# Mutations in a minibinder against activating signal cointegrator 1 complex subunit 3

A lone tryptophan sits among leucines, isoleucines and phenylalanines on the helical surface targeted here. The protein is activating signal cointegrator 1 complex subunit 3, from Dipnotetrapodomorpha, and the sequence may represent only one domain. The binder is a 73-residue, three-helix design.

Target sequence: MALPRLTGALRSFSNVTKQDNYNEEVTDLQLKRSKLHEQIVGLDLTWMKIVKFLNEKLEKSEMQSVNEDLKDILQAAKQIGIVLLFFLNH

Starting binder: MSKSPMEIIWEIQKGGIEEMAKKAKSPKLKEIFENSIKKKEEYLKNNPDLSDEEKIKALKDMDEDLLKALQKL

Co-folded model of the target and the binder:
């Protein structure tokens, strides 16, 4: 429910009543950035499902030889998720 | 040459998945990772004019496929 989280912040800014070319241009750029940000969030969430699955496989340890592979693989998978998260925040 | 968000994201994913494939000793696991890279590379090569947003959504969808392949292992 993304809309309820934004409603309070948007009402706080509703006192800005000017509409001009600057606001229109900024709104368009913000919309483009928000759509791209949404897709990057989705990609990161999907990747974190992969990390979670690999971690669960490692903890269950049903195959000893797979466990050694999974430690190194899990480290690489976590690095991808961490970098995507930093990209989203900067 | 400046890099777009899509180029940065793909570099990160490709490098990480390549490392996973190299570290995988299981032939099936290695194949799963290699196929994910090949599928994504082919898609991006065949669809150069899509927006970064559309390309990132496709990467997400192909990572869903990767997860399913891993879960079947």
């Amino acid at each position: 429910m993304a809309l309820p989280r934004l409603t309070g912040a948007l009402r706080s800014f509703s006192n800005v009543t000017k509409q001009d070319n600057y606001n229109e241009e900024v709104t368009d750029l913000q919309l483009k950035r928000s759509k791209l940000h949404e897709q990057i969030v989705g990609l990161d969430l999907t990747w974190m499902k992969i990390v979670k699955f690999l971690n669960e496989k490692l903890e269950k340890s049903e195959m000893q030889s797979v466990n050694e592979d999974l430690k190194d693989i899990l480290q690489a998978a976590k690095q991808i998720g961490i970098v995507l998260l930093f990209f989203l925040n900067h | 040459m400046s890099k777009s968000p899509m180029e940065i994201i793909w570099e990160i994913q490709k490098g990480g998945i390549e490392e996973m494939a190299k570290k995988a000793k299981s032939p099936k696991l290695k194949e799963i990772f290699e196929n994910s890279i090949k599928k994504k590379e082919e898609y991006l090569k065949n669809n150069p004019d899509l927006s970064d947003e559309e390309k990132i959504k496709a990467l997400k969808d192909m990572d869903e496929d990767l997860l399913k392949a891993l879960q079947k292992l």

All structures and binding outcomes below are computed, and none is measured. Every mutation is in the binder, and each variant is built on and compared with the parent sequence, the best design up to that point.

Initially, binder helix 1 runs from target Leu36 and Phe87 toward Ala76 and Ile73, while helix 3 follows target Gln39, Leu43, Thr46 and Phe53. Both reach the tryptophan, target Trp47.

## 1. p.Met6Leu

Binder Met6, in helix 1, has no consistent contact with the target. The predicted effect of p.Met6Leu on binding is neutral. Leucine also stays clear of the target, which probably explains the indifference, although the backbone hydrogen bond from binder Lys25 to target Asp69 disappears. The parent sequence is retained.

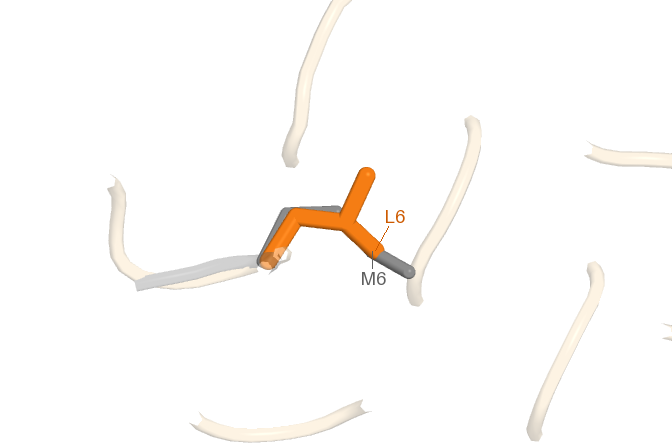
The p.Met6Leu site, with no target residue near enough to draw; close-ups show the old side chain in gray, the new in orange and target residues in blue. Dashes in these pictures mark polar contacts in a single prediction; a bond that most other predictions lack is treated as absent in the text.

## 2. p.Leu59Met

Binder Leu59, in helix 3, only grazes target Leu43. The p.Leu59Met variant should, by prediction, bind about as well as the parent sequence. Methionine makes the same marginal contact, so the exchange of hydrophobic side chains seems to offer little. It is not adopted.

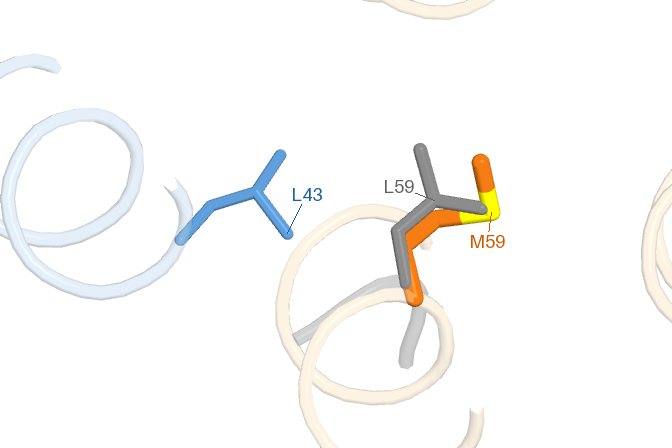
The p.Leu59Met site with target Leu43.

## 3. p.Ile8Asn

Binder Ile8, in helix 1, rests against target Phe87. In the model, p.Ile8Asn leaves binding essentially as it is. Asparagine still meets the ring, while binder Pro5 loses target Phe87 and binder Ile12 loses target Ile80. This position near the end of the interface apparently tolerates a polar residue. Ile8 stays.

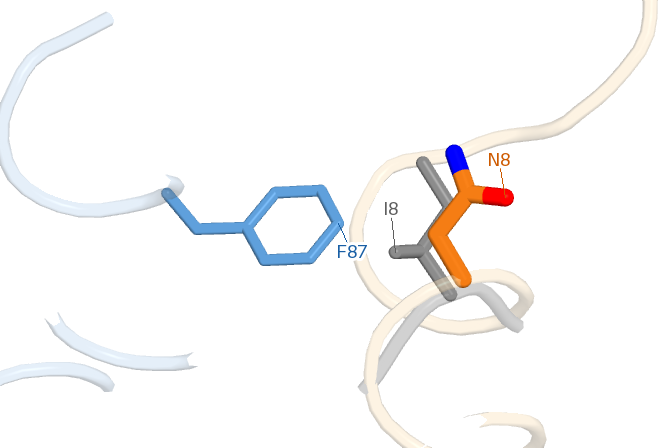
The p.Ile8Asn site with target Phe87.

## 4. p.Leu70Val

Binder Leu70, late in helix 3, lies against target Phe53. With p.Leu70Val applied, predicted binding is maintained. Valine reaches the same ring, suggesting that a shorter hydrophobic side chain suffices. The parent sequence is unchanged.

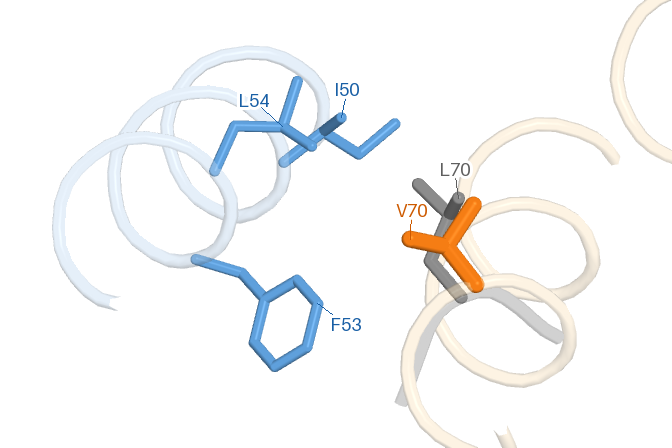
The p.Leu70Val site with target Ile50, Phe53 and Leu54.

## 5. p.Glu64Trp

Binder Glu64, in helix 3, touches and hydrogen-bonds to target Thr46 and forms a salt bridge with target Lys49. For p.Glu64Trp, the computed consequence for complex formation is no appreciable difference.

Tryptophan lies against both residues without those polar bonds. Binder Leu67 loses target Lys49, and binder Ile12 loses target Ile80. The bonds may be worth little, as is common where water competes for them. Glu64 is kept.

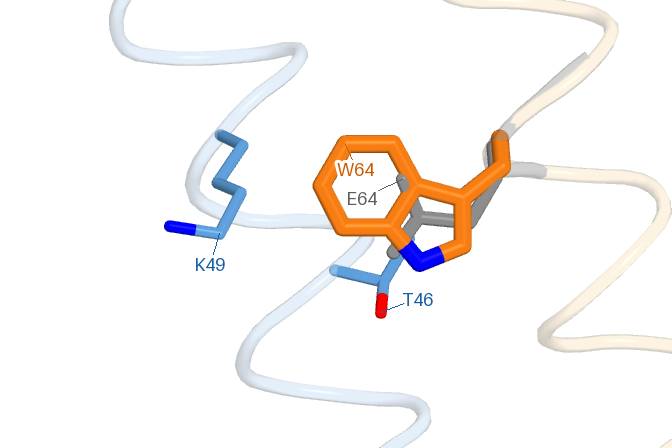
The p.Glu64Trp site with target Thr46 and Lys49.

## 6. p.Ile12Phe and p.Lys23Gln

In helix 1, binder Ile12 contacts target Ile80 and Val83, and binder Lys23 contacts target Asp72. The predicted effect of the pair on binding is neutral.

Phe12 keeps only target Val83, while binder Gln13 picks up target Ile80 and binder Pro5 loses target Leu36. Gln23 still meets target Asp72 despite having no charge. The packing seems rearranged rather than improved, and neither mutation is carried forward.

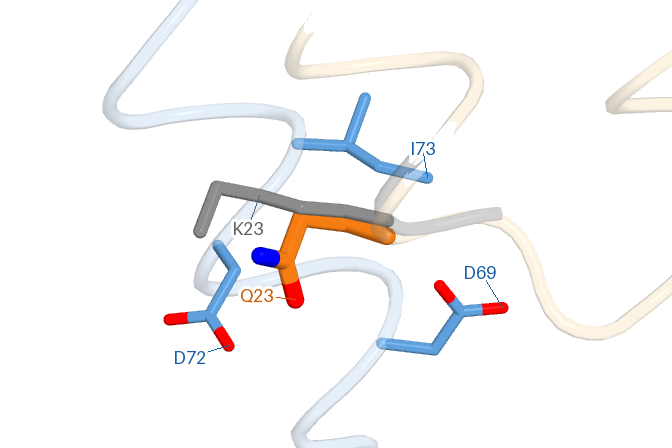
The p.Lys23Gln site with target Asp69, Asp72 and Ile73.

## 7. p.Ile9His and p.Glu64Arg

Binder Ile9, in helix 1, sits against target Ile40, Leu84 and Phe87, while binder Glu64 bonds to target Thr46 and Lys49. The double variant is expected to bind about as well as the parent sequence.

His9 trades target Phe87 for Leu43 and hydrogen-bonds to target Asp44. Arg64 merely brushes target Thr46. Nearby contacts shift, with binder Ile12 moving from target Ile80 to Leu84 and Phe87. Gains and losses could cancel, but the result again suggests that the salt bridge is dispensable. The parent sequence stands.

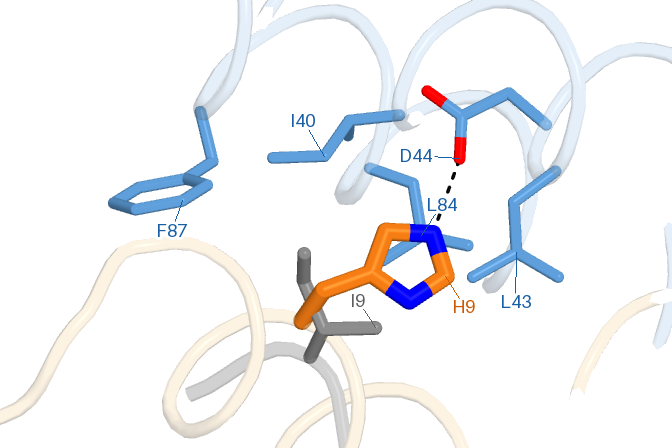
The p.Ile9His site with target Ile40, Leu43, Asp44, Leu84 and Phe87.

## 8. p.Leu59Val

Binder Leu59 lies just within reach of target Leu43. By computation, p.Leu59Val leaves binding much as it is. Valine engages Leu43 more fully, but binder Ile12 loses target Ile80. With leucine, methionine and valine performing alike, this position appears insensitive to hydrophobic shape. Leu59 remains.

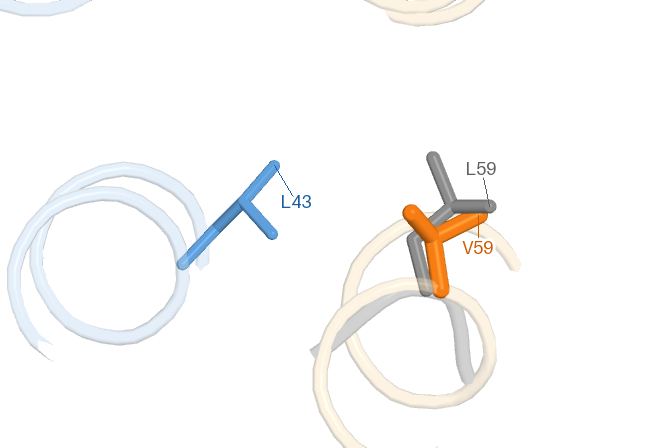
The p.Leu59Val site with target Leu43.

## 9. p.Ile9Ala and p.Lys60Ala

Binder Ile9 contacts target Ile40, Leu84 and Phe87, and binder Lys60, in helix 3, lies across target Gly42 and Leu43. With both alanines applied, predicted binding is enhanced.

Ala9 only skims target Leu43 and Leu84, and Ala60 retains Leu43. Binder Ile12 gains target Leu84, and binder Gln13 gains target Leu43. Smaller side chains may let the helices settle against this hydrophobic surface, though neither mutation can be credited alone. This variant becomes the parent sequence.

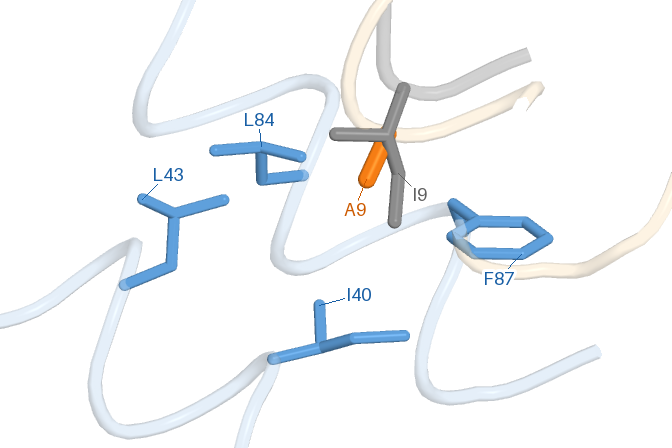
The p.Ile9Ala site with target Ile40, Leu43, Leu84 and Phe87.

## 10. p.Ile56Val

Binder Ile56, in helix 3, now nestles among target Leu36, Gln39, Ile40 and Leu43. The modelled consequence of p.Ile56Val for complex formation is a gain.

Valine gives up Leu36 and keeps the others, so the contacts alone do not explain the improvement. Removing a methylene group might ease crowding while preserving the branched, hydrophobic character. Val56 joins Ala9 and Ala60 in the parent sequence.

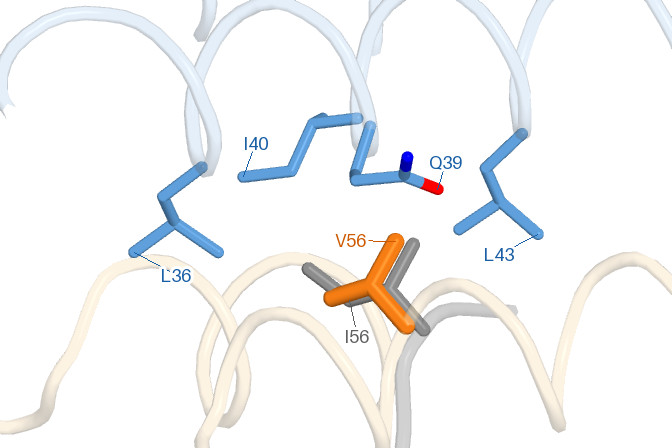
The p.Ile56Val site with target Leu36, Gln39, Ile40 and Leu43.

## 11. p.Asp63Ser

Binder Asp63, in helix 3, lies against target Trp47. The predicted effect of p.Asp63Ser on binding is strongly negative.

Serine makes only glancing contact with target Leu43, Thr46, Trp47 and Ile50. It is probably too short to support the indole ring, and it lacks the carboxylate that could accept a hydrogen bond from the ring NH. Asp63 is retained.

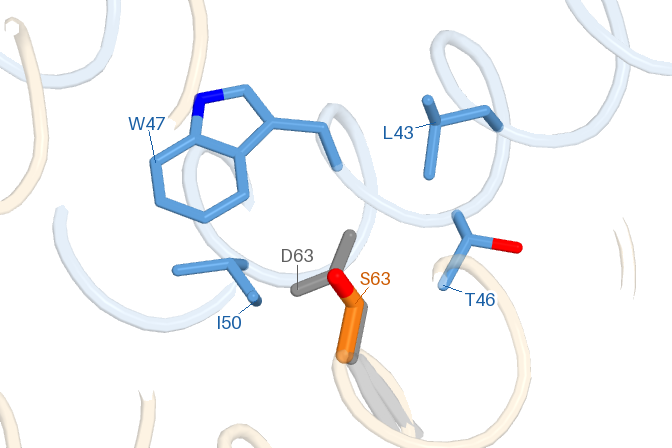
The p.Asp63Ser site with target Leu43, Thr46, Trp47 and Ile50.

## 12. p.Glu19Gln and p.Leu66Tyr

Binder Glu19, in helix 1, now hardly reaches target Ala76, while binder Leu66, in helix 3, fits against target Trp47 and Ile50. The double variant should, according to the model, bind far less tightly than the parent sequence.

Neither new residue holds a consistent target contact, although binder Gln13 gains target Ile80. A bulky tyrosine failing to fit beside Trp47 is the likelier cause, but the mutations are not tested separately. Both are discarded.

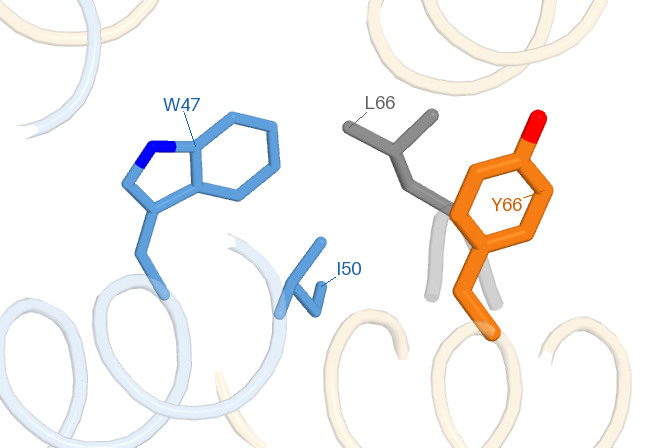
The p.Leu66Tyr site with target Trp47 and Ile50.

## 13. p.Pro5Lys

Binder Pro5, near the start of helix 1, touches target Leu36 and Phe87. In the prediction, p.Pro5Lys leaves binding about as it is. Lysine keeps only Phe87, perhaps through its aliphatic stem, which again suggests that this end of the helix is permissive. Pro5 stays.

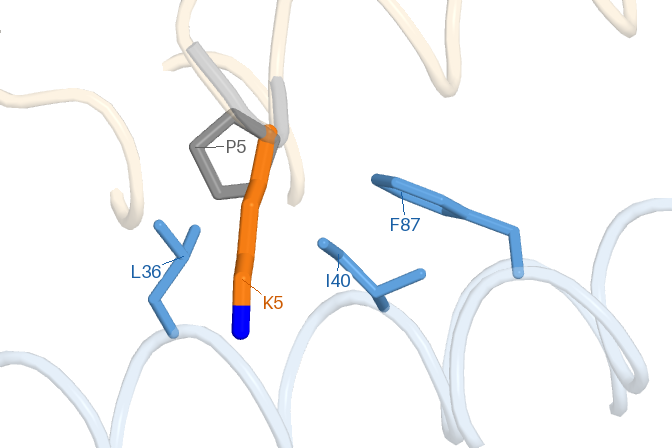
The p.Pro5Lys site with target Leu36, Ile40 and Phe87.

## 14. p.Met20Gln and p.Asp63Ala

Binder Met20, in helix 1, reaches target Trp47, Ile73, Ala76 and Ala77, and binder Asp63 also adjoins Trp47. With both mutations applied, predicted binding is greatly reduced.

Gln20 contacts target Asp72, Ile73 and Ala76, and Ala63 contacts target Thr46, so both leave the tryptophan. Binder Gln13 shifts from target Leu43 to Trp47, and binder Ser26 and Leu29 gain target Asp69, evidently without compensating. A polar amide may suit this hydrophobic pocket poorly, but variant 11 suggests that losing Asp63 could alone account for the decline. The parent sequence is kept.

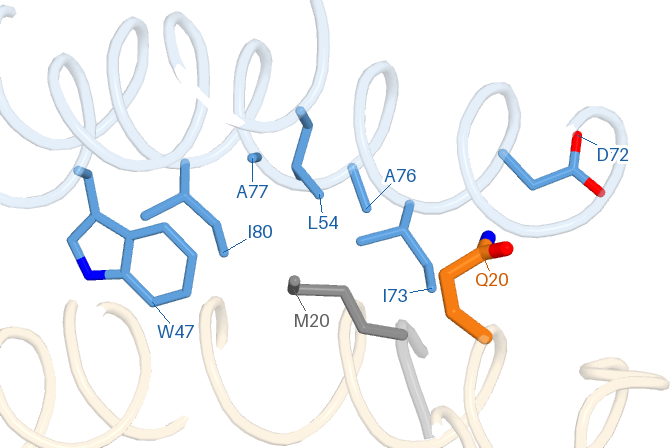
The p.Met20Gln site with target Trp47, Leu54, Asp72, Ile73, Ala76, Ala77 and Ile80.

## 15. p.Gly16Val

Binder Gly16, in helix 1, lightly touches target Ala76 and Ile80. The computed consequence of p.Gly16Val for complex formation is a large loss.

The variant cannot be placed reliably on the target, so its contacts are unknown. Glycine probably allows the helices to approach closely, leaving no room for a branched side chain. Gly16 is retained.

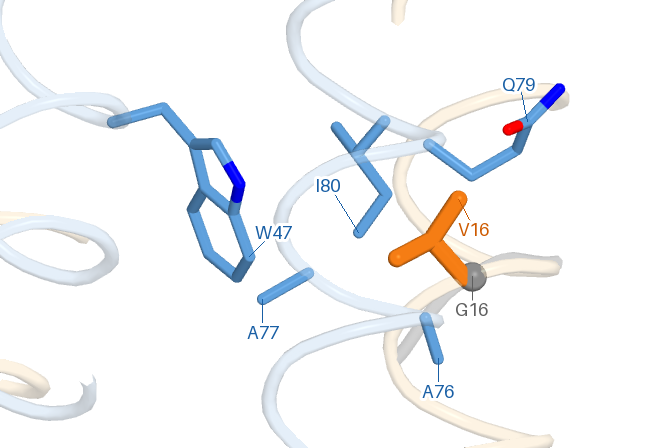
The p.Gly16Val variant superimposed on the parent's pose, with target Trp47, Ala76, Ala77, Gln79 and Ile80.

## 16. p.Lys25Pro

Binder Lys25, in the loop after helix 1, touches target Asp69 and hydrogen-bonds to it through the backbone. The predicted effect of p.Lys25Pro on binding is negative.

Proline keeps the contact but has no backbone NH to donate, and the bond is lost, as is the contact of binder Met20 with target Ala76. Because variant 1 loses the same bond without penalty, proline's constraint on the loop may also contribute. The mutation is dropped.

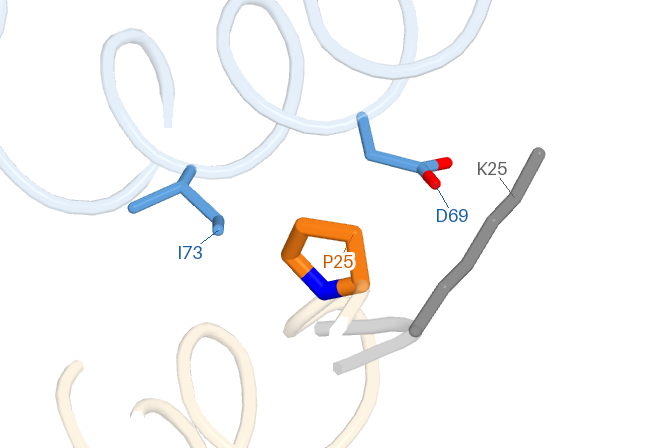
The p.Lys25Pro site with target Asp69 and Ile73.

## 17. p.Gln13Thr

Binder Gln13, in helix 1, lies against target Leu43. The p.Gln13Thr variant is predicted to bind more tightly than the parent sequence.

Threonine keeps that contact. Binder Asp63 gains a hydrogen bond to target Trp47, and binder Glu64 regains one to target Thr46, while binder Leu66 loses target Ile50. A shorter side chain may fit this hydrophobic region better and let helix 3 seat more favorably. The mutation is adopted.

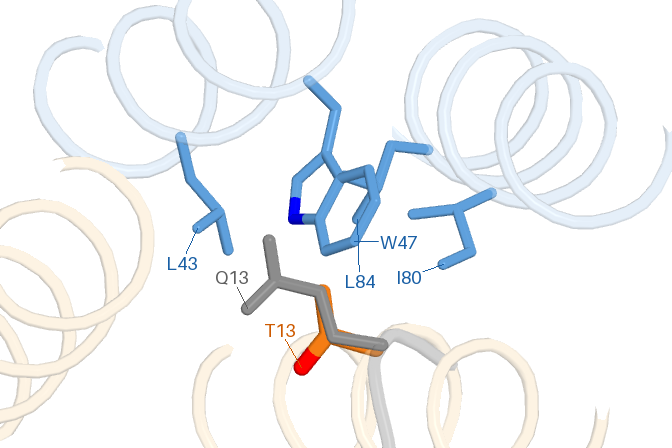
The p.Gln13Thr site with target Leu43, Trp47, Ile80 and Leu84.

## Final design and preferences of the site

The best design carries p.Ile9Ala, p.Gln13Thr, p.Ile56Val and p.Lys60Ala. It is predicted to bind far better than the starting binder, with a confidently modelled interface.

Final binder: MSKSPMEIAWEITKGGIEEMAKKAKSPKLKEIFENSIKKKEEYLKNNPDLSDEEKVKALADMDEDLLKALQKL

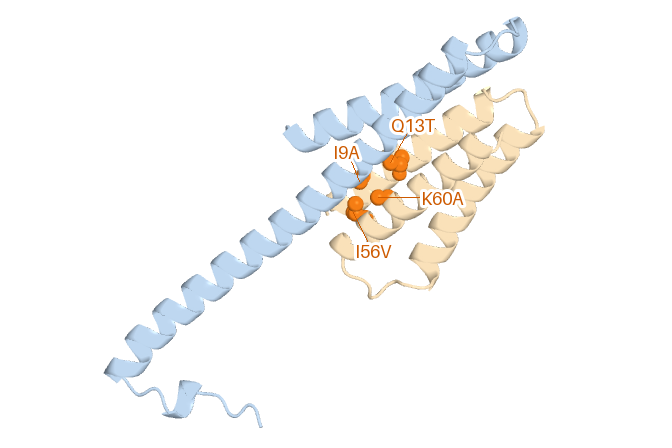
The final complex, with the target in pale blue, the binder in pale orange and side chains that differ from the start as orange spheres.

The predictions favor a close fit around target Trp47. Binder Asp63 supplies packing and a hydrogen bond there, and hydrophobic Ile17, Met20 and Leu66 complete the enclosure. Asp63 has the most direct support, since Met20 and Leu66 are changed only in double variants and Ile17 is untested.

Around target Leu43, the predictions favor compact side chains: threonine at binder position 13, valine at 56, and alanines at 9 and 60 as a pair. Binder Ile12 covers target Ile80, Val83 and Leu84, and Leu67 and Leu70 cover target Phe53. Binder positions 5, 6, 8, 59, 64 and 70 tolerate the substitutions tried, without predicted gain.

The changes to avoid, by these predictions, are shortening binder Asp63, adding bulk at Gly16 and placing proline at position 25. Tyrosine at 66 and glutamine at 20 are also suspect.